The surface this binder covers combines a helical face of the target with the loop near its N-terminus, and offers a mix of charged, aromatic and small polar groups. The target is NADH dehydrogenase [ubiquinone] 1 alpha subcomplex subunit 2 from Hymenolepididae, and the binder is a 114-residue nanobody, numbered sequentially rather than by an antibody scheme.

Target sequence: MSSLPRLSGVKELRFLFSPVNASSAGLREFISKNYGGLKNINPNVQFMIREANNSPARIYARYAFGKEHMVSADGCSSTDILKKFYELNSV

Starting nanobody: QVQLVESGGGLVQAEGSLRLSCLVSGDVPRMILMGWYRQAPGKQREFVARIFDDDDIKYADSVRGRFTISKDNSKKTLYLQMGSLQPEDTAVYYCRLQNPFLYWGQGTQVTVSS

The two are predicted to dock like this:
Amino acid sequence: MSSLPRLSGVKELRFLFSPVNASSAGLREFISKNYGGLKNINPNVQFMIREANNSPARIYARYAFGKEHMVSADGCSSTDILKKFYELNSV
Amino acid sequence: QVQLVESGGGLVQAEGSLRLSCLVSGDVPRMILMGWYRQAPGKQREFVARIFDDDDIKYADSVRGRFTISKDNSKKTLYLQMGSLQPEDTAVYYCRLQNPFLYWGQGTQVTVSS
Repeated sequence: MSSLPRLSGVKELRFLFSPVNASSAGLREFISKNYGGLKNINPNVQFMIREANNSPARIYARYAFGKEHMVSADGCSSTDILKKFYELNSV
Repeated sequence: QVQLVESGGGLVQAEGSLRLSCLVSGDVPRMILMGWYRQAPGKQREFVARIFDDDDIKYADSVRGRFTISKDNSKKTLYLQMGSLQPEDTAVYYCRLQNPFLYWGQGTQVTVSS
């Protein structure tokens, strides 16, 4: 299992997903396994978890100067989602 | 301390080729995600290519088909083979490592003359 990333420049992460839909299962698993570790390595990042019926799985990253990036996690595996987190540092 | 040192930059004519190397030194247990970025004068630093430790590769659209990223884990070295170089490829090229901490090299200058 790869280590969880330190996120440079990210001010806030918001997770949006369905509590029951199969398409959110990967994000639910990712959060269940990794939320504590992500907070530990990223103590200055605000984390928000939002559940909504019939919501596709999404991750929103907010950066400085009001920049925001949405990453789809719908239908993604927990491993795919970890890679997406590593790529949040790309810009 | 972890250090990244790029080499292989220089002056080359249009349509030429260069190979960049990035040596990772220091106590680095794994090279989970490595990549190349570049910054042209007056522009923001931009993504060029990255490779995960399982060889999952991605390129920027502007370099796809012309550049090849690769690595040699035993030598702790990341490579960028640059072909069909054009003047717009002129930039300082930076190596980056995440393991999970983020490290940058100091950059190597690539200049492509017309």

In the starting complex, CDR1 residues I32 and L33 rest against target Y86. In CDR2, F52 lies across target K83, Y86 and E87, while R50 forms a salt bridge with E87, and D54 and D56 pair with K83. In CDR3, R96 and Q98 hydrogen-bond to the backbone of target N89 and Y86, respectively, and P100 and F101 meet the N-terminal loop around target R6.

Each variant is built on and compared with the best design so far, called the template. All structures and binding effects are computed estimates that only experiments could confirm.

## Variant 1: M31L/N99Q/L102P

With M31L/N99Q/L102P in place, the binder is predicted to bind far worse. In the template, M31 and N99 have no persistent contact, and L102 only grazes target S8. The variant cannot be placed reliably, and these sparse contacts do not explain why. Proline might distort CDR3, but its effect is not isolated.

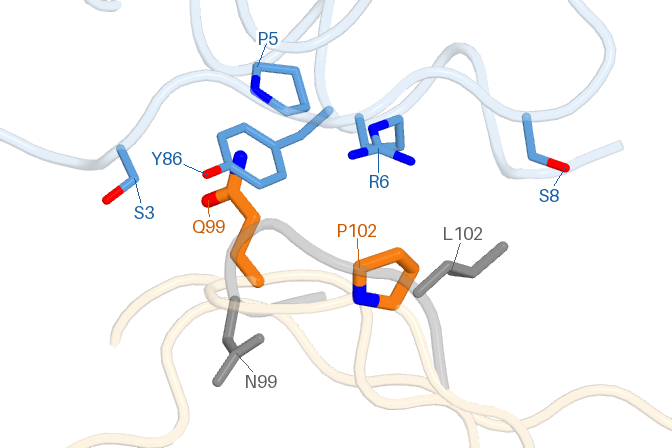
L102P and N99Q overlaid on the template's pose near target S3, P5, R6, S8 and Y86, with old side chains gray, new ones orange and target residues blue. Throughout, dashed lines are the polar contacts of just the one model drawn; only those that persist from model to model count as bonds in the text.

## Variant 2: Q98M

Following Q98M, the modelled complex is much less stable. Binder Q98 lies against target Y86 and N89 and hydrogen-bonds to the Y86 backbone. Methionine is similar in size but lacks the amide, and no dependable pose emerges. This lone substitution suggests that the site needs polar bonding as well as bulk.

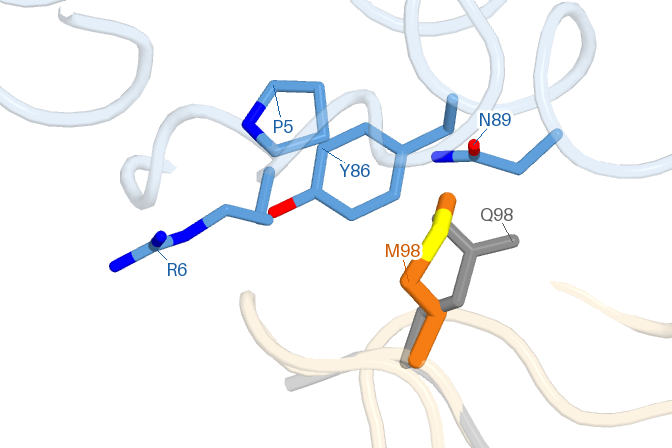
Q98M beside target P5, R6, Y86 and N89.

## Variant 3: I32L/L33T/D54R

Per the model, I32L/L33T/D54R probably impairs recognition severely. The substitutions reshape the hydrophobic pair on target Y86 and put a positive charge where D54 paired with target K83. Poorer packing and repulsion are both plausible causes, but the variant's position is too uncertain to tell.

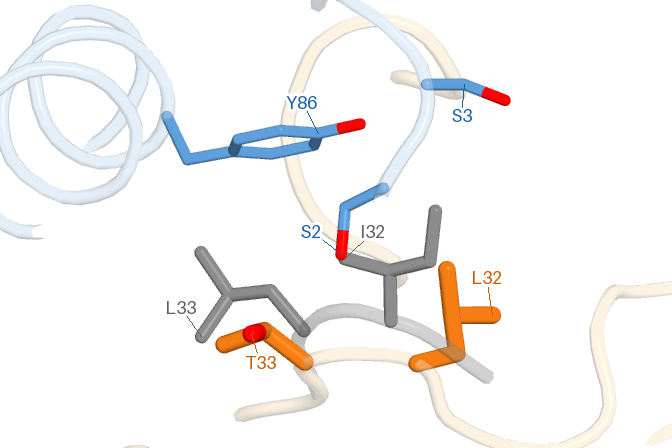
I32L and L33T overlaid on the template's pose near target S2, S3 and Y86.

## Variant 4: R50N/L102R

With R50N/L102R, predicted binding is far weaker. Asparagine is shorter than R50 and neutral, so it cannot reproduce the salt bridge to target E87. Arginine at 102 adds bulk and charge near target S8. No reliable complex is obtained, and either substitution could be responsible.

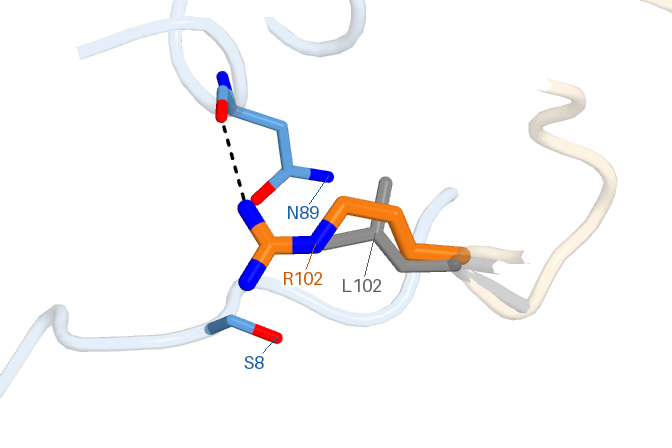
L102R beside target S8 and N89.

## Variant 5: N99I/P100Q/F101E

Following N99I/P100Q/F101E, the complex is predicted to be more stable. E101 lies against target R6, as phenylalanine did, and adds a salt bridge. Q100 gives up proline's packing on target S3 and P5 but keeps the contact with I41 and the backbone hydrogen bond to R6. I99 lightly brushes target S3, P5 and Y86.

Elsewhere, framework Y37 gains a hydrogen bond to target S90, and Q98 gains one to N89. The new charge pair is an attractive explanation, though the substitutions share the credit. This variant becomes the template.

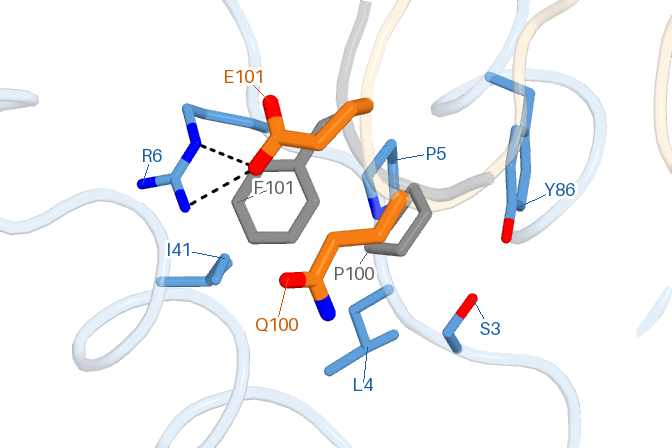
P100Q and F101E beside target S3, L4, P5, R6, I41 and Y86.

## Variant 6: F52W/D54N/D56Y

The model indicates that F52W/D54N/D56Y greatly impairs recognition. The acids that paired with target K83 become neutral, and a larger ring must fit where F52 met K83, Y86 and E87. The binder finds no convincing pose, perhaps through lost attraction, crowding or both.

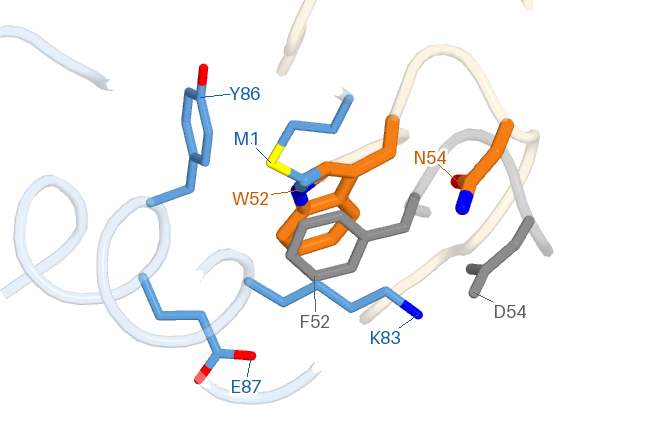
F52W and D54N beside target M1, K83, Y86 and E87.

## Variant 7: D56I

With D56I in place, the binder is expected to bind far worse. The salt bridge from D56 to target K83 gives way to a glancing contact from isoleucine. Since nothing else is substituted, we can infer that this charge pair matters even while binder D54 is still present.

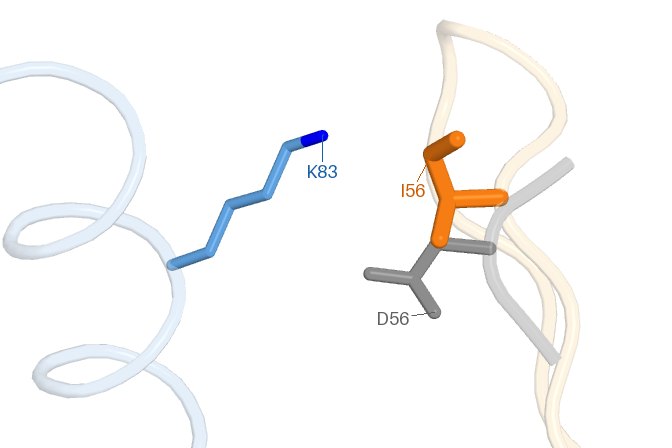
D56I beside target K83.

## Variant 8: Q100F/E101D

Following Q100F/E101D, computed stability falls sharply. In the template, Q100 bonds to the backbone of target R6 and touches I41, while E101 pairs with the R6 side chain. Phenylalanine may crowd this loop, and aspartate keeps the charge but shortens its reach. Without a trustworthy pose, neither idea can be checked.

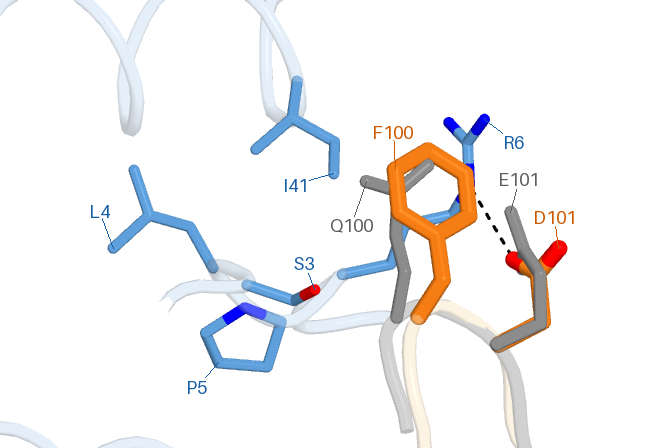
Q100F and E101D beside target S3, L4, P5, R6 and I41.

## Variant 9: R50D/F52I/Q98F

Per the model, R50D/F52I/Q98F probably damages recognition badly. An acid replaces the partner of target E87, the ring on K83, Y86 and E87 is removed, and position 98 loses the amide that bonded to N89. The binder's placement is unresolved. The result agrees with Q98M but cannot be assigned to one position.

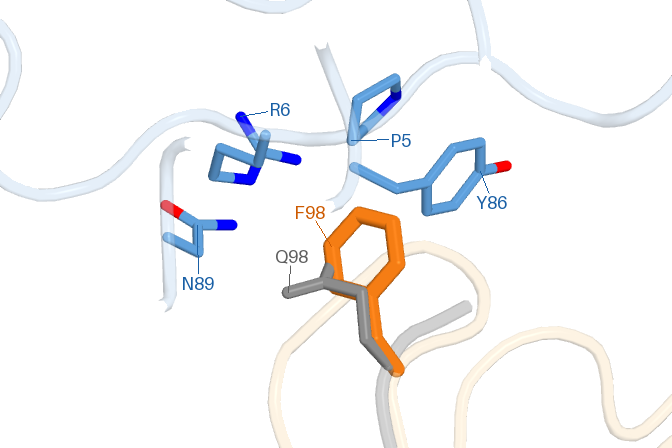
Q98F overlaid on the template's pose near target P5, R6, Y86 and N89.

## Variant 10: R30K/L102Q

With R30K/L102Q, the binder is predicted to bind better. Neither R30 nor L102 holds a steady contact in the template. Now K30 just reaches target M1, and Q102 skims S8 and N89. An amide may suit these polar neighbours better than leucine, although such light contacts explain little. Both substitutions enter the template.

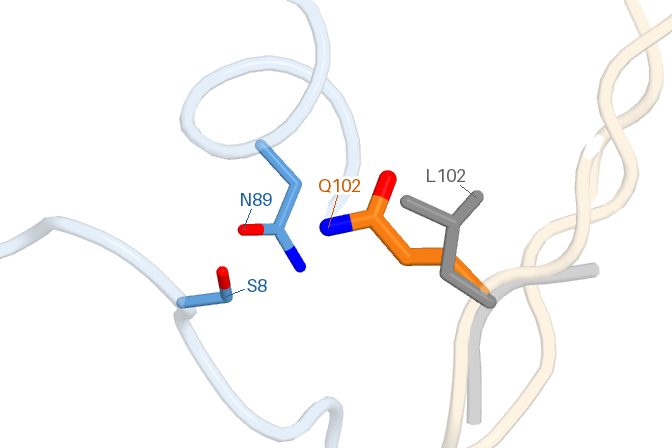
L102Q beside target S8 and N89.

## Variant 11: D56E/E101F

Following D56E/E101F, the modelled complex is less stable. E56 preserves the salt bridge to target K83, whereas F101 still leans on target R6 but cannot pair with its charge. Losing that pairing is the likelier cause and fits variant 5, though the longer acid at 56 may also carry a cost.

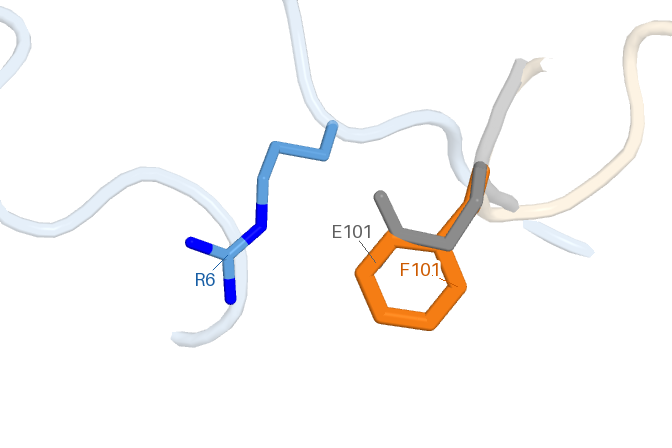
E101F beside target R6.

## Variant 12: R50H

In the model, R50H probably leaves recognition about the same. Histidine replaces the salt bridge to target E87 with a hydrogen bond and packing, and binder Y37 settles against target S90. A polar contact with E87 apparently can stand in for the charge pair. With no clear gain, the template keeps R50.

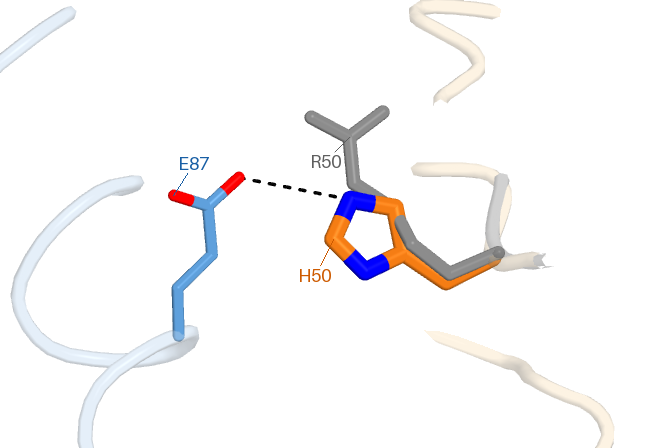
R50H beside target E87.

## Variant 13: F52E/Q100W/E101Q

With F52E/Q100W/E101Q in place, expected binding is much poorer. An acid replaces the ring beside target Y86 and E87, a bulky indole enters the position next to I41, and the partner of R6 loses its charge. Any of these could account for the lack of a well-defined pose.

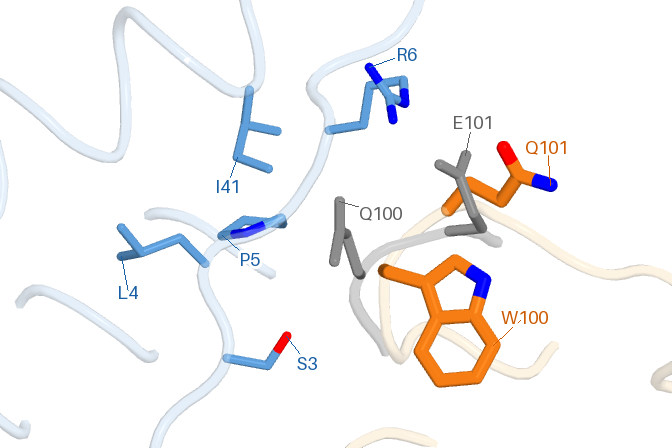
Q100W and E101Q overlaid on the template's pose near target S3, L4, P5, R6 and I41.

## Variant 14: R50G

Following R50G, the complex is predicted to be far less stable. Glycine offers nothing to target E87, and binder F52 loses its packing on Y86. Y37 rests on target S90, as it did with histidine, without rescuing the design. The comparison suggests that position 50 must reach E87 and may also support F52.

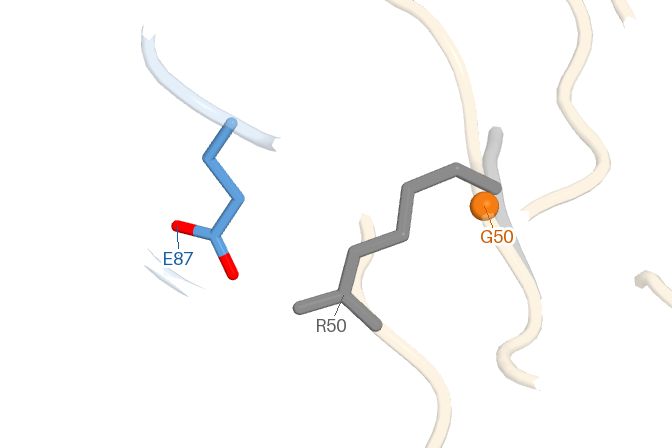
R50G beside target E87.

## Variant 15: D53W

Per the model, D53W probably enhances recognition. Binder D53 has no lasting contact, whereas tryptophan lies against target T79 and K83. Lysine has a hydrocarbon stem as well as a charged tip, so a broad ring can plausibly cover it while nearby acids pair with the charge. W53 joins the template.

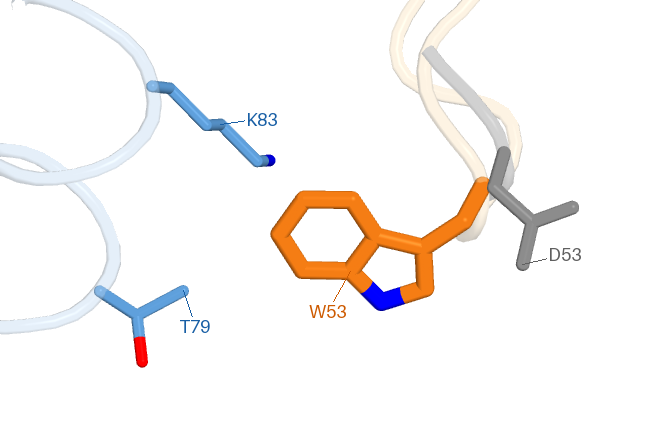
D53W beside target T79 and K83.

## Variant 16: I32P

With I32P, the binder is predicted to bind worse. In the current template, I32 touches both target S3 and Y86, while proline keeps only Y86. Binder W53 picks up target L82, which evidently does not compensate. Reduced side-chain reach or a constrained CDR1 backbone could explain the decline.

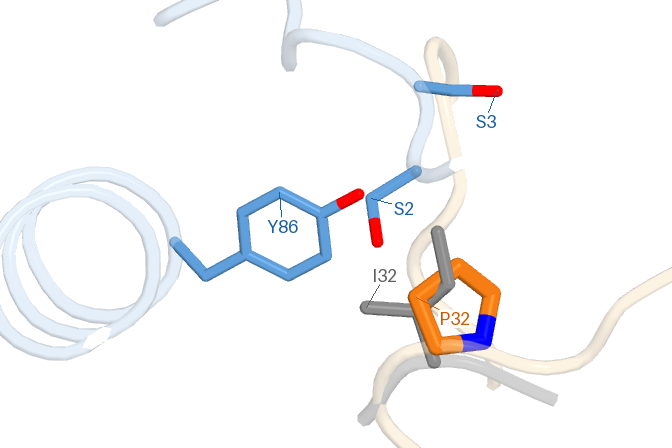
I32P beside target S2, S3 and Y86.

## Variant 17: I32A/L33F/D56E

Following I32A/L33F/D56E, modelled stability drops steeply. Of the residues on target Y86, one shrinks and the other grows, and no secure pose is found. E56 could still pair with target K83 in variant 11, so disrupted CDR1 packing is the stronger suspect, though this is not tested alone.

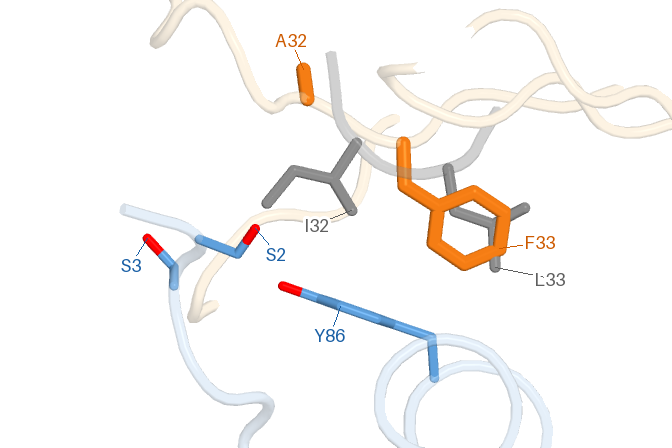
L33F and I32A overlaid on the template's pose near target S2, S3 and Y86.

## What the target asks of a binder

The best design is variant 15, which carries R30K/D53W/N99I/P100Q/F101E/L102Q. It has a confidently modelled interface and is predicted to bind far better than the starting nanobody.

Final nanobody: QVQLVESGGGLVQAEGSLRLSCLVSGDVPKMILMGWYRQAPGKQREFVARIFWDDDIKYADSVRGRFTISKDNSKKTLYLQMGSLQPEDTAVYYCRLQIQEQYWGQGTQVTVSS

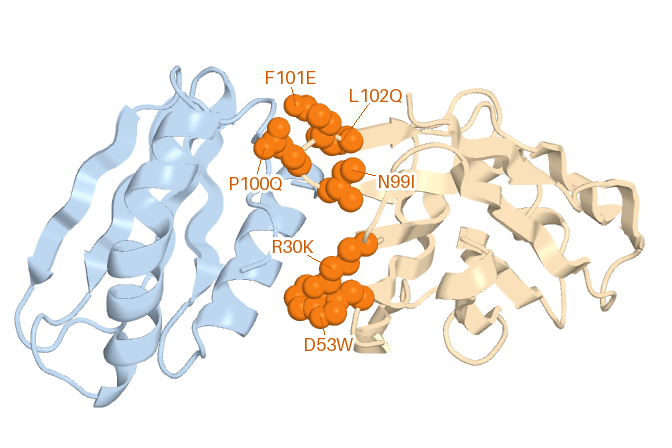
The whole final complex, with the target pale blue, the binder pale orange and side chains that differ from the start as orange spheres.

On the helical face, the predictions favor hydrophobic cover for target Y86 from binder I32, L33 and F52, with W53 extending onto T79 and K83. Around this patch they favor complementary polar groups: acids at 54 and 56 for target K83, and arginine or histidine at 50 for E87. The evidence is direct for 56, while 54 changes only alongside other positions.

Target N89 and S90 suit hydrogen-bonding side chains. In the final model, binder Y37 bonds to S90, R96 to S90 and the N89 backbone, Q98 to N89, and Q102 to N89 and S8. At the N-terminal loop, the preferred arrangement is a backbone bond from binder position 100 to target R6, with glutamate at 101 meeting the arginine's charge.

The single substitutions argue against nonpolar replacements for D56 or Q98, against removing the side chain at 50, and against proline at 32. More tentatively, the combined variants advise against large aromatics at 100, against replacing F52, and against reshaping the aliphatic pair that rests on target Y86.